# Side-chain swaps in a minibinder against a DsrE/DsrF-like protein

The target was a bacterial DsrE/DsrF-like family protein.

Target sequence: MLKKQTLTLAFISATLAAMPVTHAGTFHGAQANPHREYGAIFQIDNGGNGAIKKTLNNIENLLHDPRLKGHIKIELIANSKGFDVYVKGNGFRRKLKELQHQGVILAQCGNTLRELHVNRHDLYPFITVVPSGVGEITIRESEGWAYIHPGAPHHEGF

Starting minibinder sequence: SLKEILSGFDPDDKEQLLNVAVDYVQENGIFEDLIEALKEFFNKKDLKKFIKMLEDIKHEPDLDEEIIEKMIEIVKELVQ

This is the structural model for those sequences.
């Protein structure tokens, strides 16, 4: 009776130990849980084509990460000079629509528009305005979303 | 003018230049500016890509389809 109970416990432990576990060492990438929903909120707060291209490319890469495909929610929040990502005539309208069609949330800090005197009509009509960018980030991180701030492209001469 | 606007962008990023041109003509309806910019910034290979892009987007609900159709006509004449 005691051996039977011990064997049952050992079997349960061996079953849990048989779950995918990285080798002893640090050379393996992260594994995703296929039964979890993941979220990431990207902040763009620097304008210019280089920062925009890097940010949108990073979002595209995340959308196509095979570990997360179908299990990732993505938001792009713009504040400060980052509002340039959503300005009509910047040449990113088609890319932004493609990302939105794939489920990416495109959000603009409303405080930025007021403080920098940017007219809502200067932005693409399909963008969602939220009260504050930092508020949006706070809410998403509190929901368990990762926060990502893509770096600015390296400038020659630095 | 559209030429002036495009000169502020990377001349090697033809896809961005074409997207900027679409937005400009949609907002302003100035086709003469389109013709001048296409002649300055784009070779015939680029213009063939522009035709394909315009055909892909012409039914988008946030675009004026009549303007897109006219842009296609203009670009096709420049390619000949």
């Amino acid at each position: 009776m005691l051996k039977k109970q011990t064997l049952t416990l050992a079997f349960i432990s061996a079953t849990l130990a048989a779950m995918p576990v990285t080798h002893a060492g640090t050379f393996h990438g992260a594994q995703a849980n296929p039964h979890r929903e993941y979220g990431a909120i990207f902040q763009i707060d620097n304008g210019g084509n280089g920062a925009i291209k890097k940010t949108l490319n990073n979002i595209e890469n995340l959308l196509h990460d095979p570990r997360l495909k179908g299990h990732i929610k993505i938001e792009l929040i713009a504040n400060s000079k980052g509002f340039d990502v959503y300005v009509k005539g910047n040449g990113f309208r088609r890319k932004l629509k493609e990302l939105q069609h794939q489920g990416v949330i495109l959000a603009q800090c409303g405080n930025t528009l007021r403080e920098l005197h940017v007219n809502r009509h200067d932005l693409y009509p399909f963008i969602t305005v939220v009260p504050s960018g930092v508020g949006e980030i706070t809410i998403r991180e509190s929901e368990g979303w990762a926060y990502i701030h893509p770096g600015a492209p390296h400038h020659e001469g630095f | 003018s559209l030429k002036e606007i495009l000169s502020g962008f990377d001349p090697d990023d033809k896809e961005q230049l074409l997207n900027v041109a679409v937005d400009y003509v949609q907002e302003n309806g100035i086709f003469e500016d389109l013709i001048e910019a296409l002649k300055e910034f784009f070779n015939k290979k680029d213009l063939k890509k522009f035709i394909k892009m315009l055909e892909d987007i012409k039914h988008e609900p946030d675009l004026d389809e009549e303007i897109i159709e006219k842009m296609i006509e203009i670009v096709k004449e420049l390619v000949q």

Every structure and binding effect here was computed, and none was measured.

## L63G

The first swap removed the side chain of binder L63, a loop residue that rested against target R93. This variant was predicted to bind less tightly than the starting design, which remained the baseline.

The model could not place the glycine variant reliably, so there were no new contacts to read. An arginine has a nonpolar stalk that leucine can lean on, and glycine probably gave up that packing while also loosening the loop.

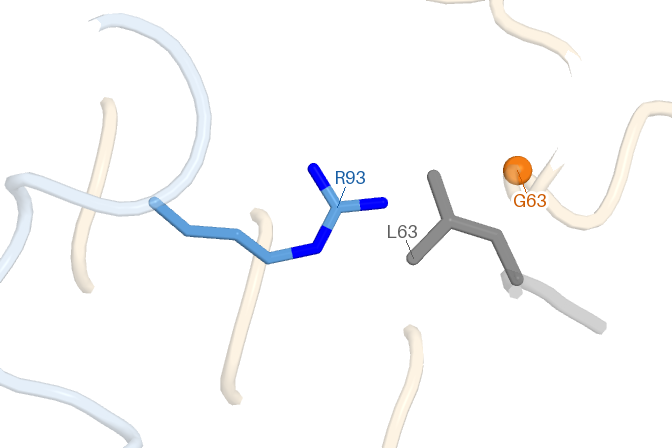
The L63G swap beside target R93, with the old side chain in gray, the new residue in orange and the target in blue. Here and below, any dashes link polar atoms that lie close in one sampled model; some don't hold up in repeat predictions, and the text doesn't count them.

## N19D

Binder N19, on helix 2, lay against target G91 and hydrogen-bonded to its backbone. With N19D, predicted affinity went up, and this variant became the baseline.

D19 packed against target G91 and R93 and hydrogen-bonded to the backbone of F92, R93 and R94. Binder Q16 also settled onto target G91, and binder D62 onto target P125. The target passes from a loop into a helix here, and the exposed backbone NH groups at the start of a helix suit a carboxylate, which likely explains the gain.

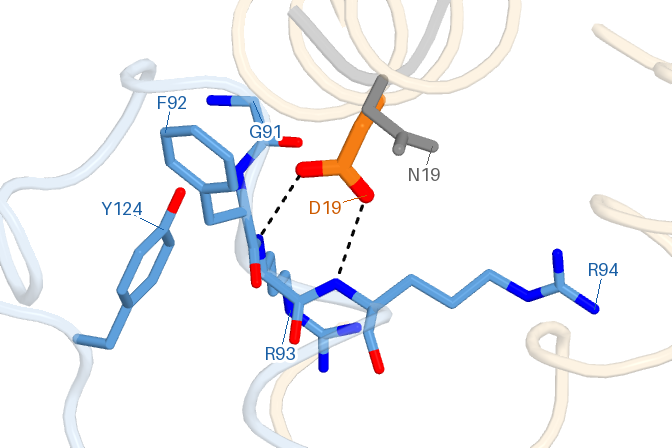
The N19D swap with target G91, F92, R93, R94 and Y124.

## D19N/N43S/I74V

This variant put asparagine back in place of binder D19, which held the target backbone from F92 to R94. It also changed binder N43 in a loop and I74 on helix 5, neither in steady contact with the target. The binder was now expected to bind far less readily, so the baseline stood.

N19 fell back to contacting only target G91. Binder D62 left target P125, although binder D23 gained a salt bridge to target R93. The lost backbone bonds were a plausible cause, but this variant alone could not separate the swaps.

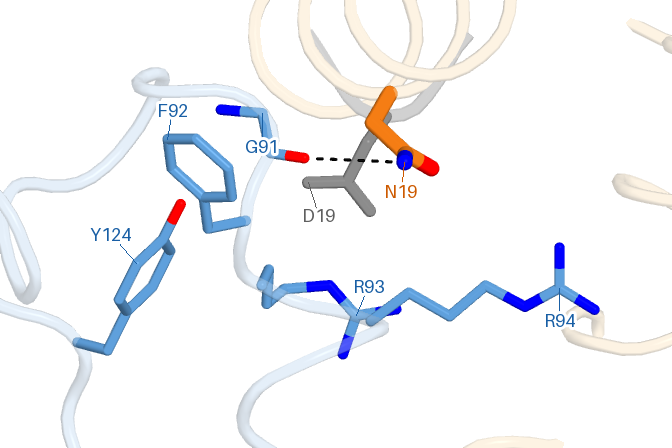
The D19N swap with target G91, F92, R93, R94 and Y124.

## D13Y/D62N/L63H

Three binder loop residues changed together. D13 had formed a salt bridge with target K53, D62 had paired with target R93 and touched P125, and L63 had leaned on R93. The prediction classed this variant as strongly affinity-lowering, and it was dropped.

No dependable bound arrangement emerged. Removing acids that faced basic target residues probably hurt, as might putting a polar ring in place of leucine, but the blame could not be divided among them.

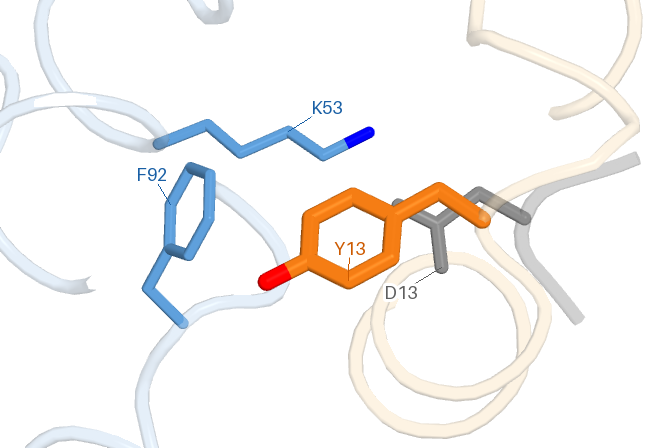
The D13Y swap with target K53 and F92.

## Q16H/E60Q/L63W

Binder Q16, on helix 2, hydrogen-bonded to target N49 and the N90 backbone while resting on G91. Binder loop residues E60 and L63 met target R93 through a salt bridge and packing, respectively. Q16H/E60Q/L63W came out as a far worse predicted binder and was not kept.

The binder shifted on the target. H16 kept the N90 bond and lay against G91 and F92, but lost N49. Q60 had no stable partner, and W63 spread over R93 and R94. Binder D19 also lost its bonds to the target backbone from F92 to R94. The bulkier rings may have pushed helix 2 out of position, a reminder that swaps can cost contacts at unchanged residues.

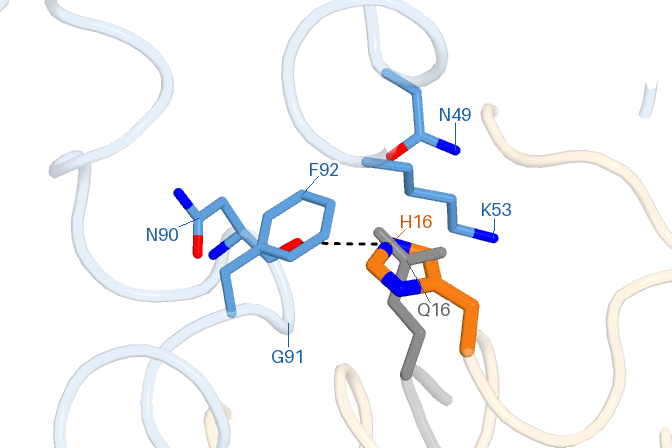
The Q16H swap with target N49, K53, N90, G91 and F92.

## Q26N

Binder Q26 sat on helix 2 without a lasting target contact, and the swap shortened it by one methylene. Basically, Q26N moved predicted binding nowhere, and the baseline kept its glutamine.

N26 found no steady partner either, which fitted a conservative change outside the contact surface.

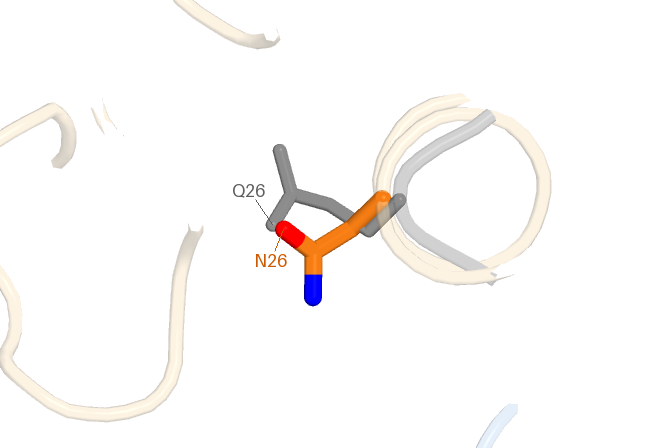
The Q26N swap, with no target residue near enough to draw.

## E15N

Binder E15, on helix 2, formed a salt bridge with target R94 but also sat close to the negatively charged target E98. The E15N variant was predicted to bind more tightly than the baseline and replaced it, carrying E15N/N19D forward.

N15 only grazed R94. Binder D19 now lay against target R94, giving up its packing on R93 and its backbone bonds to F92 and R93. Further along the helix, binder D23 met target Y124 and binder E27 formed a salt bridge with target K88. Relief from the E98 repulsion, together with these new contacts, probably outweighed what was lost.

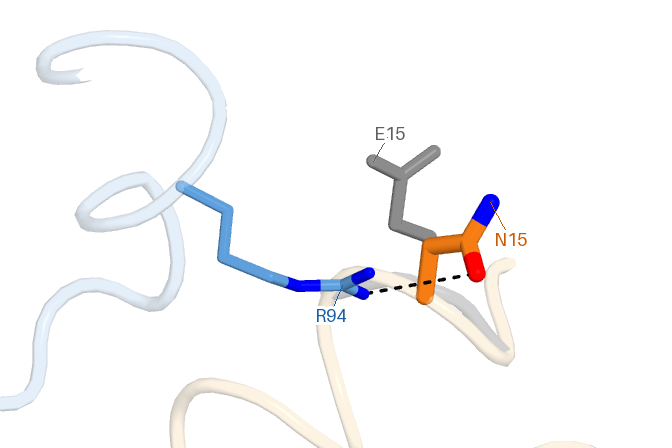
The E15N swap beside target R94.

## L63I

Binder L63, still resting on target R93, was exchanged for its isomer isoleucine. Computed affinity went sharply down, and the baseline was unchanged.

I63 still packed against R93, while binder D23 lost its packing with target Y124. Branching closer to the backbone may have altered the loop in this sequence, but the contacts did not really explain so large a drop.

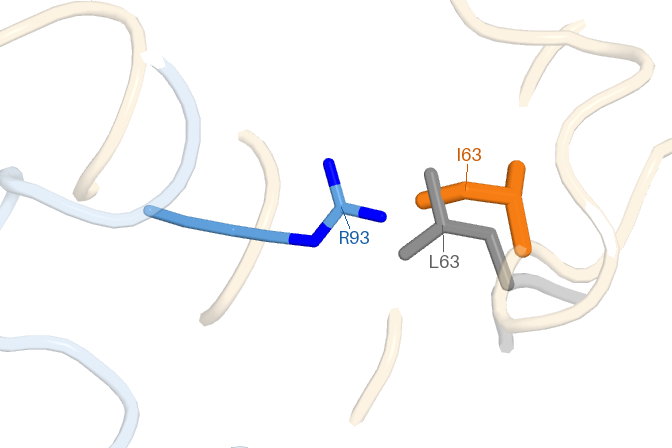
The L63I swap beside target R93.

## D19N

In this baseline, binder D19 lay against target G91 and R94 and formed a salt bridge with R94. With D19N as the only swap, the binder was modelled as binding far less readily, so the aspartate stayed.

N19 retained just the G91 packing. Binder Q16 came off target G91, and binder D23 lost hydrogen bonds to target Y124 and the G89 backbone while gaining a salt bridge to R93. Asparagine is nearly the same size as aspartate, so the result pointed to the charged carboxylate as the feature that mattered.

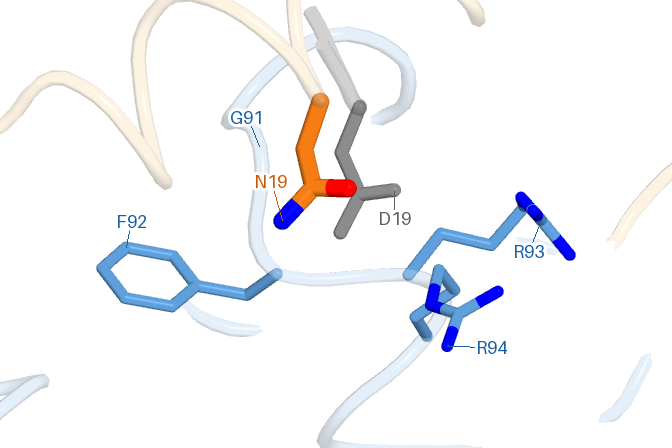
The D19N swap with target G91, F92, R93 and R94.

## N43S

Binder loop residue N43 had no consistent contact with the target. The N43S variant was computed to be affinity-preserving, and it was not carried forward.

S43 was equally uninvolved. In hindsight, this swap was an unlikely cause of the drop predicted for D19N/N43S/I74V.

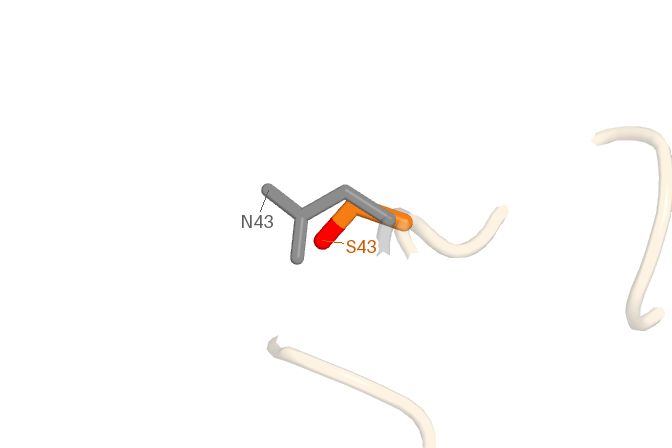
The N43S swap, with no target residue within drawing range.

## E27Y

Binder E27, on helix 2, was paired with target K88 in a salt bridge. E27Y gave a much worse binder in the prediction, and the baseline kept E27.

Y27 made no steady contact with the target. An aromatic ring can sometimes stack against a lysine, but here the swap apparently removed a useful charge pair and supplied nothing in return.

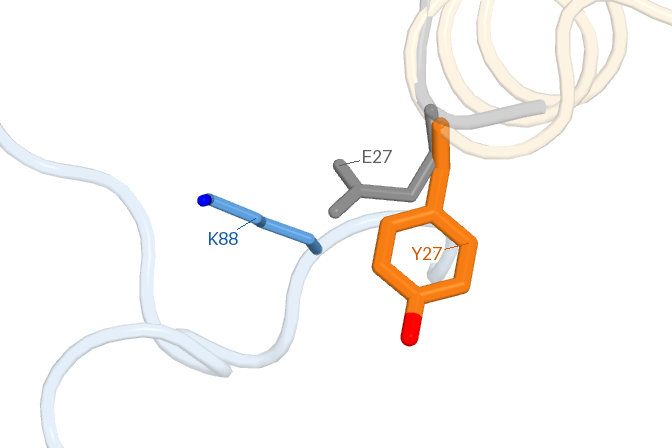
The E27Y swap beside target K88.

## N43D

This swap placed a negative charge at binder N43, the loop position with no regular target partner. In short, N43D left expected binding about where it was, and the baseline held.

D43 did not engage the target. Although the site is rich in lysine and arginine, extra negative charge seemed to offer little without a partner in reach.

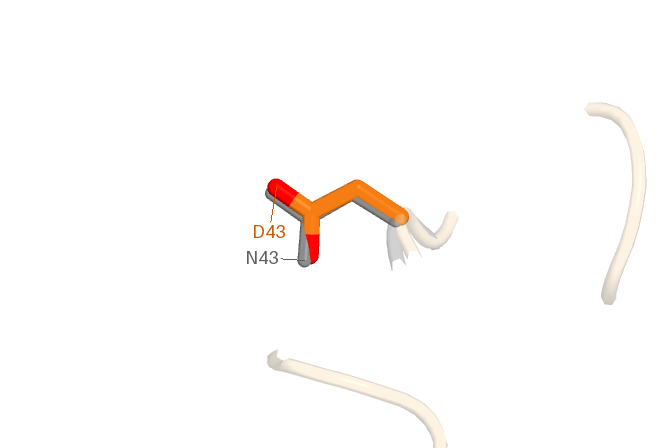
The N43D swap, with no target residue close enough to show.

## Q26N/N43D/L63I

This variant combined swaps at binder Q26 and N43, both without steady target contacts, with one at binder L63, which leaned on target R93. It was predicted to bind less tightly than the baseline and was set aside.

N26 and D43 remained unengaged, I63 stayed on R93, and binder F9 picked up packing against target N90. The direction matched L63I alone, although the drop was smaller. The contacts offered no clear reason for the loss.

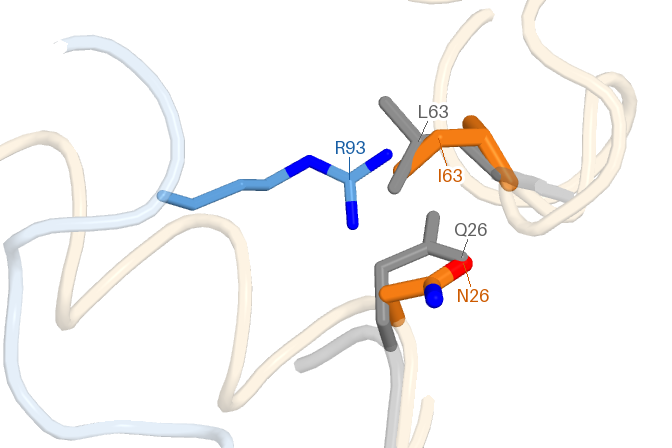
The L63I and Q26N swaps with target R93.

## D19G

Glycine replaced binder D19, whose side chain touched target G91 and formed a salt bridge with R94. Predicted affinity fell steeply, and the baseline remained E15N/N19D.

The model found no trustworthy placement for this variant. Glycine removes the carboxylate and also tends to destabilize helices. Since asparagine had fared badly here too, the missing carboxylate was the simplest shared explanation.

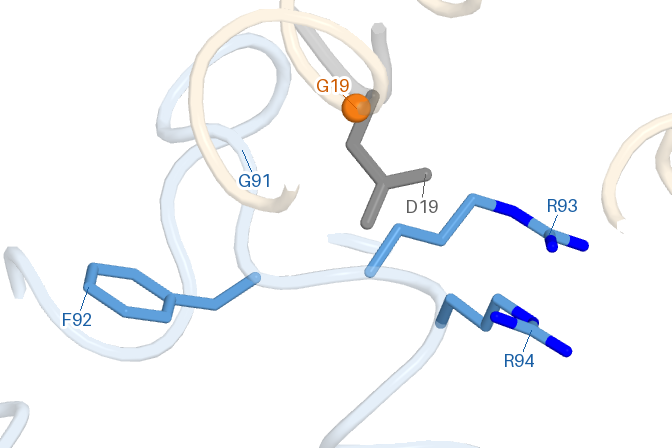
The D19G swap with target G91, F92, R93 and R94.

## L18Y/Q26N/L63I

Binder L18 and Q26, both on helix 2, had no persistent target contacts, while binder L63 lay against target R93. With L18Y/Q26N/L63I, the binder was expected to bind more readily, and all three swaps joined the baseline.

Y18 brushed target R94, N26 brushed R93, and I63 kept the packing against R93. Elsewhere, binder F9 met target N90, binder N15 gained a backbone hydrogen bond to target R94, and binder D19 regained packing against target R93.

The contrast with Q26N/N43D/L63I hinted at a role for Y18, but L18Y was never tried alone, so the gain belonged to the combination. It may have seated the binder more snugly around R93 and R94. Notably, it included L63I, which had been strongly unfavorable by itself.

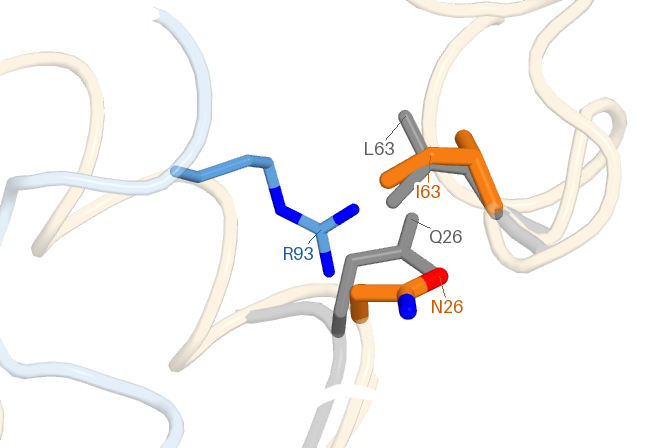
The L63I and Q26N swaps shown alongside target R93.

## F9Y/V20Q/E27Y

Binder loop residue F9 rested on target N90. On helix 2, binder V20 skimmed target G89, N90 and G91, and binder E27 both packed against target K88 and formed a salt bridge with it. The F9Y/V20Q/E27Y variant was predicted to be strongly affinity-lowering and was discarded.

Its bound structure was too uncertain to interpret. E27Y had already been costly alone, so loss of the K88 pairing probably contributed. The separate effects of F9Y and V20Q remained unknown.

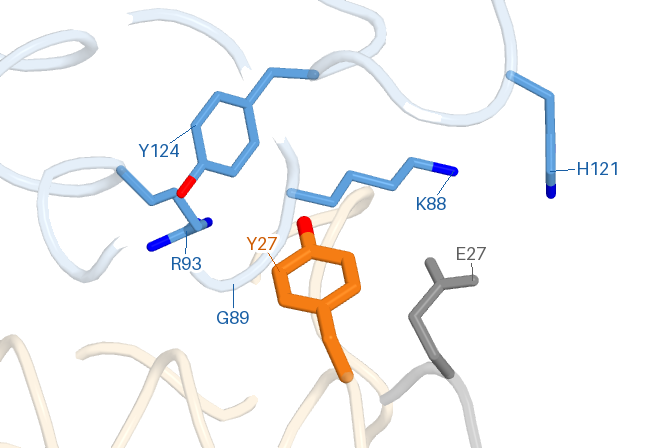
The E27Y swap with target K88, G89, R93, H121 and Y124.

## E15N/L18Y/N19D/Q26N/L63I

The best design overall carried these five swaps. It was predicted to bind far better than the starting minibinder, with a confidently modelled interface.

Final sequence: SLKEILSGFDPDDKNQLYDVAVDYVNENGIFEDLIEALKEFFNKKDLKKFIKMLEDIKHEPDIDEEIIEKMIEIVKELVQ

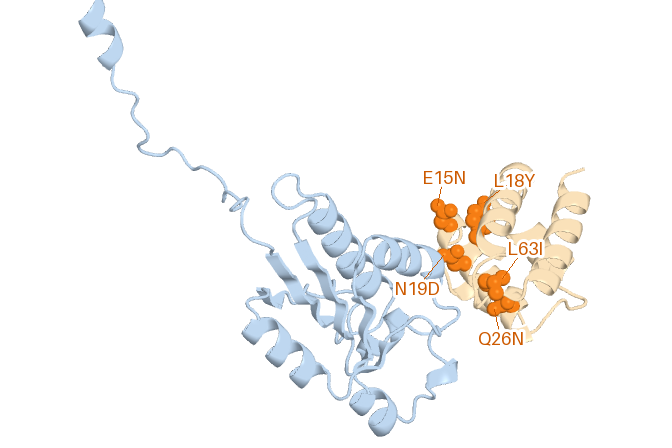
The whole final complex, with the target in pale blue, the binder in pale orange and the side chains that differ from the start as orange spheres.

## What this target wants from a binder

The predictions favored an acidic helix face laid along the target's K88 to R94 stretch. The clearest preference was for aspartate at binder position 19, which in the final model packed against target G91, R93 and R94 and held R94 through both its backbone and its charge. Glutamate at binder position 27, paired with target K88, was also supported by a single swap. On the same helix, binder Q16 hydrogen-bonded to target N49 and N90, and binder D23 engaged target G89, R93 and Y124, though neither was tested alone.

Around that helix, the favored design matched binder acids to target bases: D13 with K53, E60 with K97 and D62 with R93. Nonpolar binder side chains supplied the packing, with F9 on target N90, M53 on R94, and I57 and I63 on R93. At binder position 15, near target E98, neutral asparagine was preferred to glutamate and ended up hydrogen-bonded to target R94.

The predictions argued against removing the carboxylate at binder position 19 or 27 and against placing an acid beside target E98, while swaps at binder position 43 bought nothing. Binder position 63 called for caution. Glycine lowered predicted binding, variants containing histidine or tryptophan there fared badly, and isoleucine appeared in an improved design only alongside L18Y and Q26N, so the predictions favored keeping those three swaps together.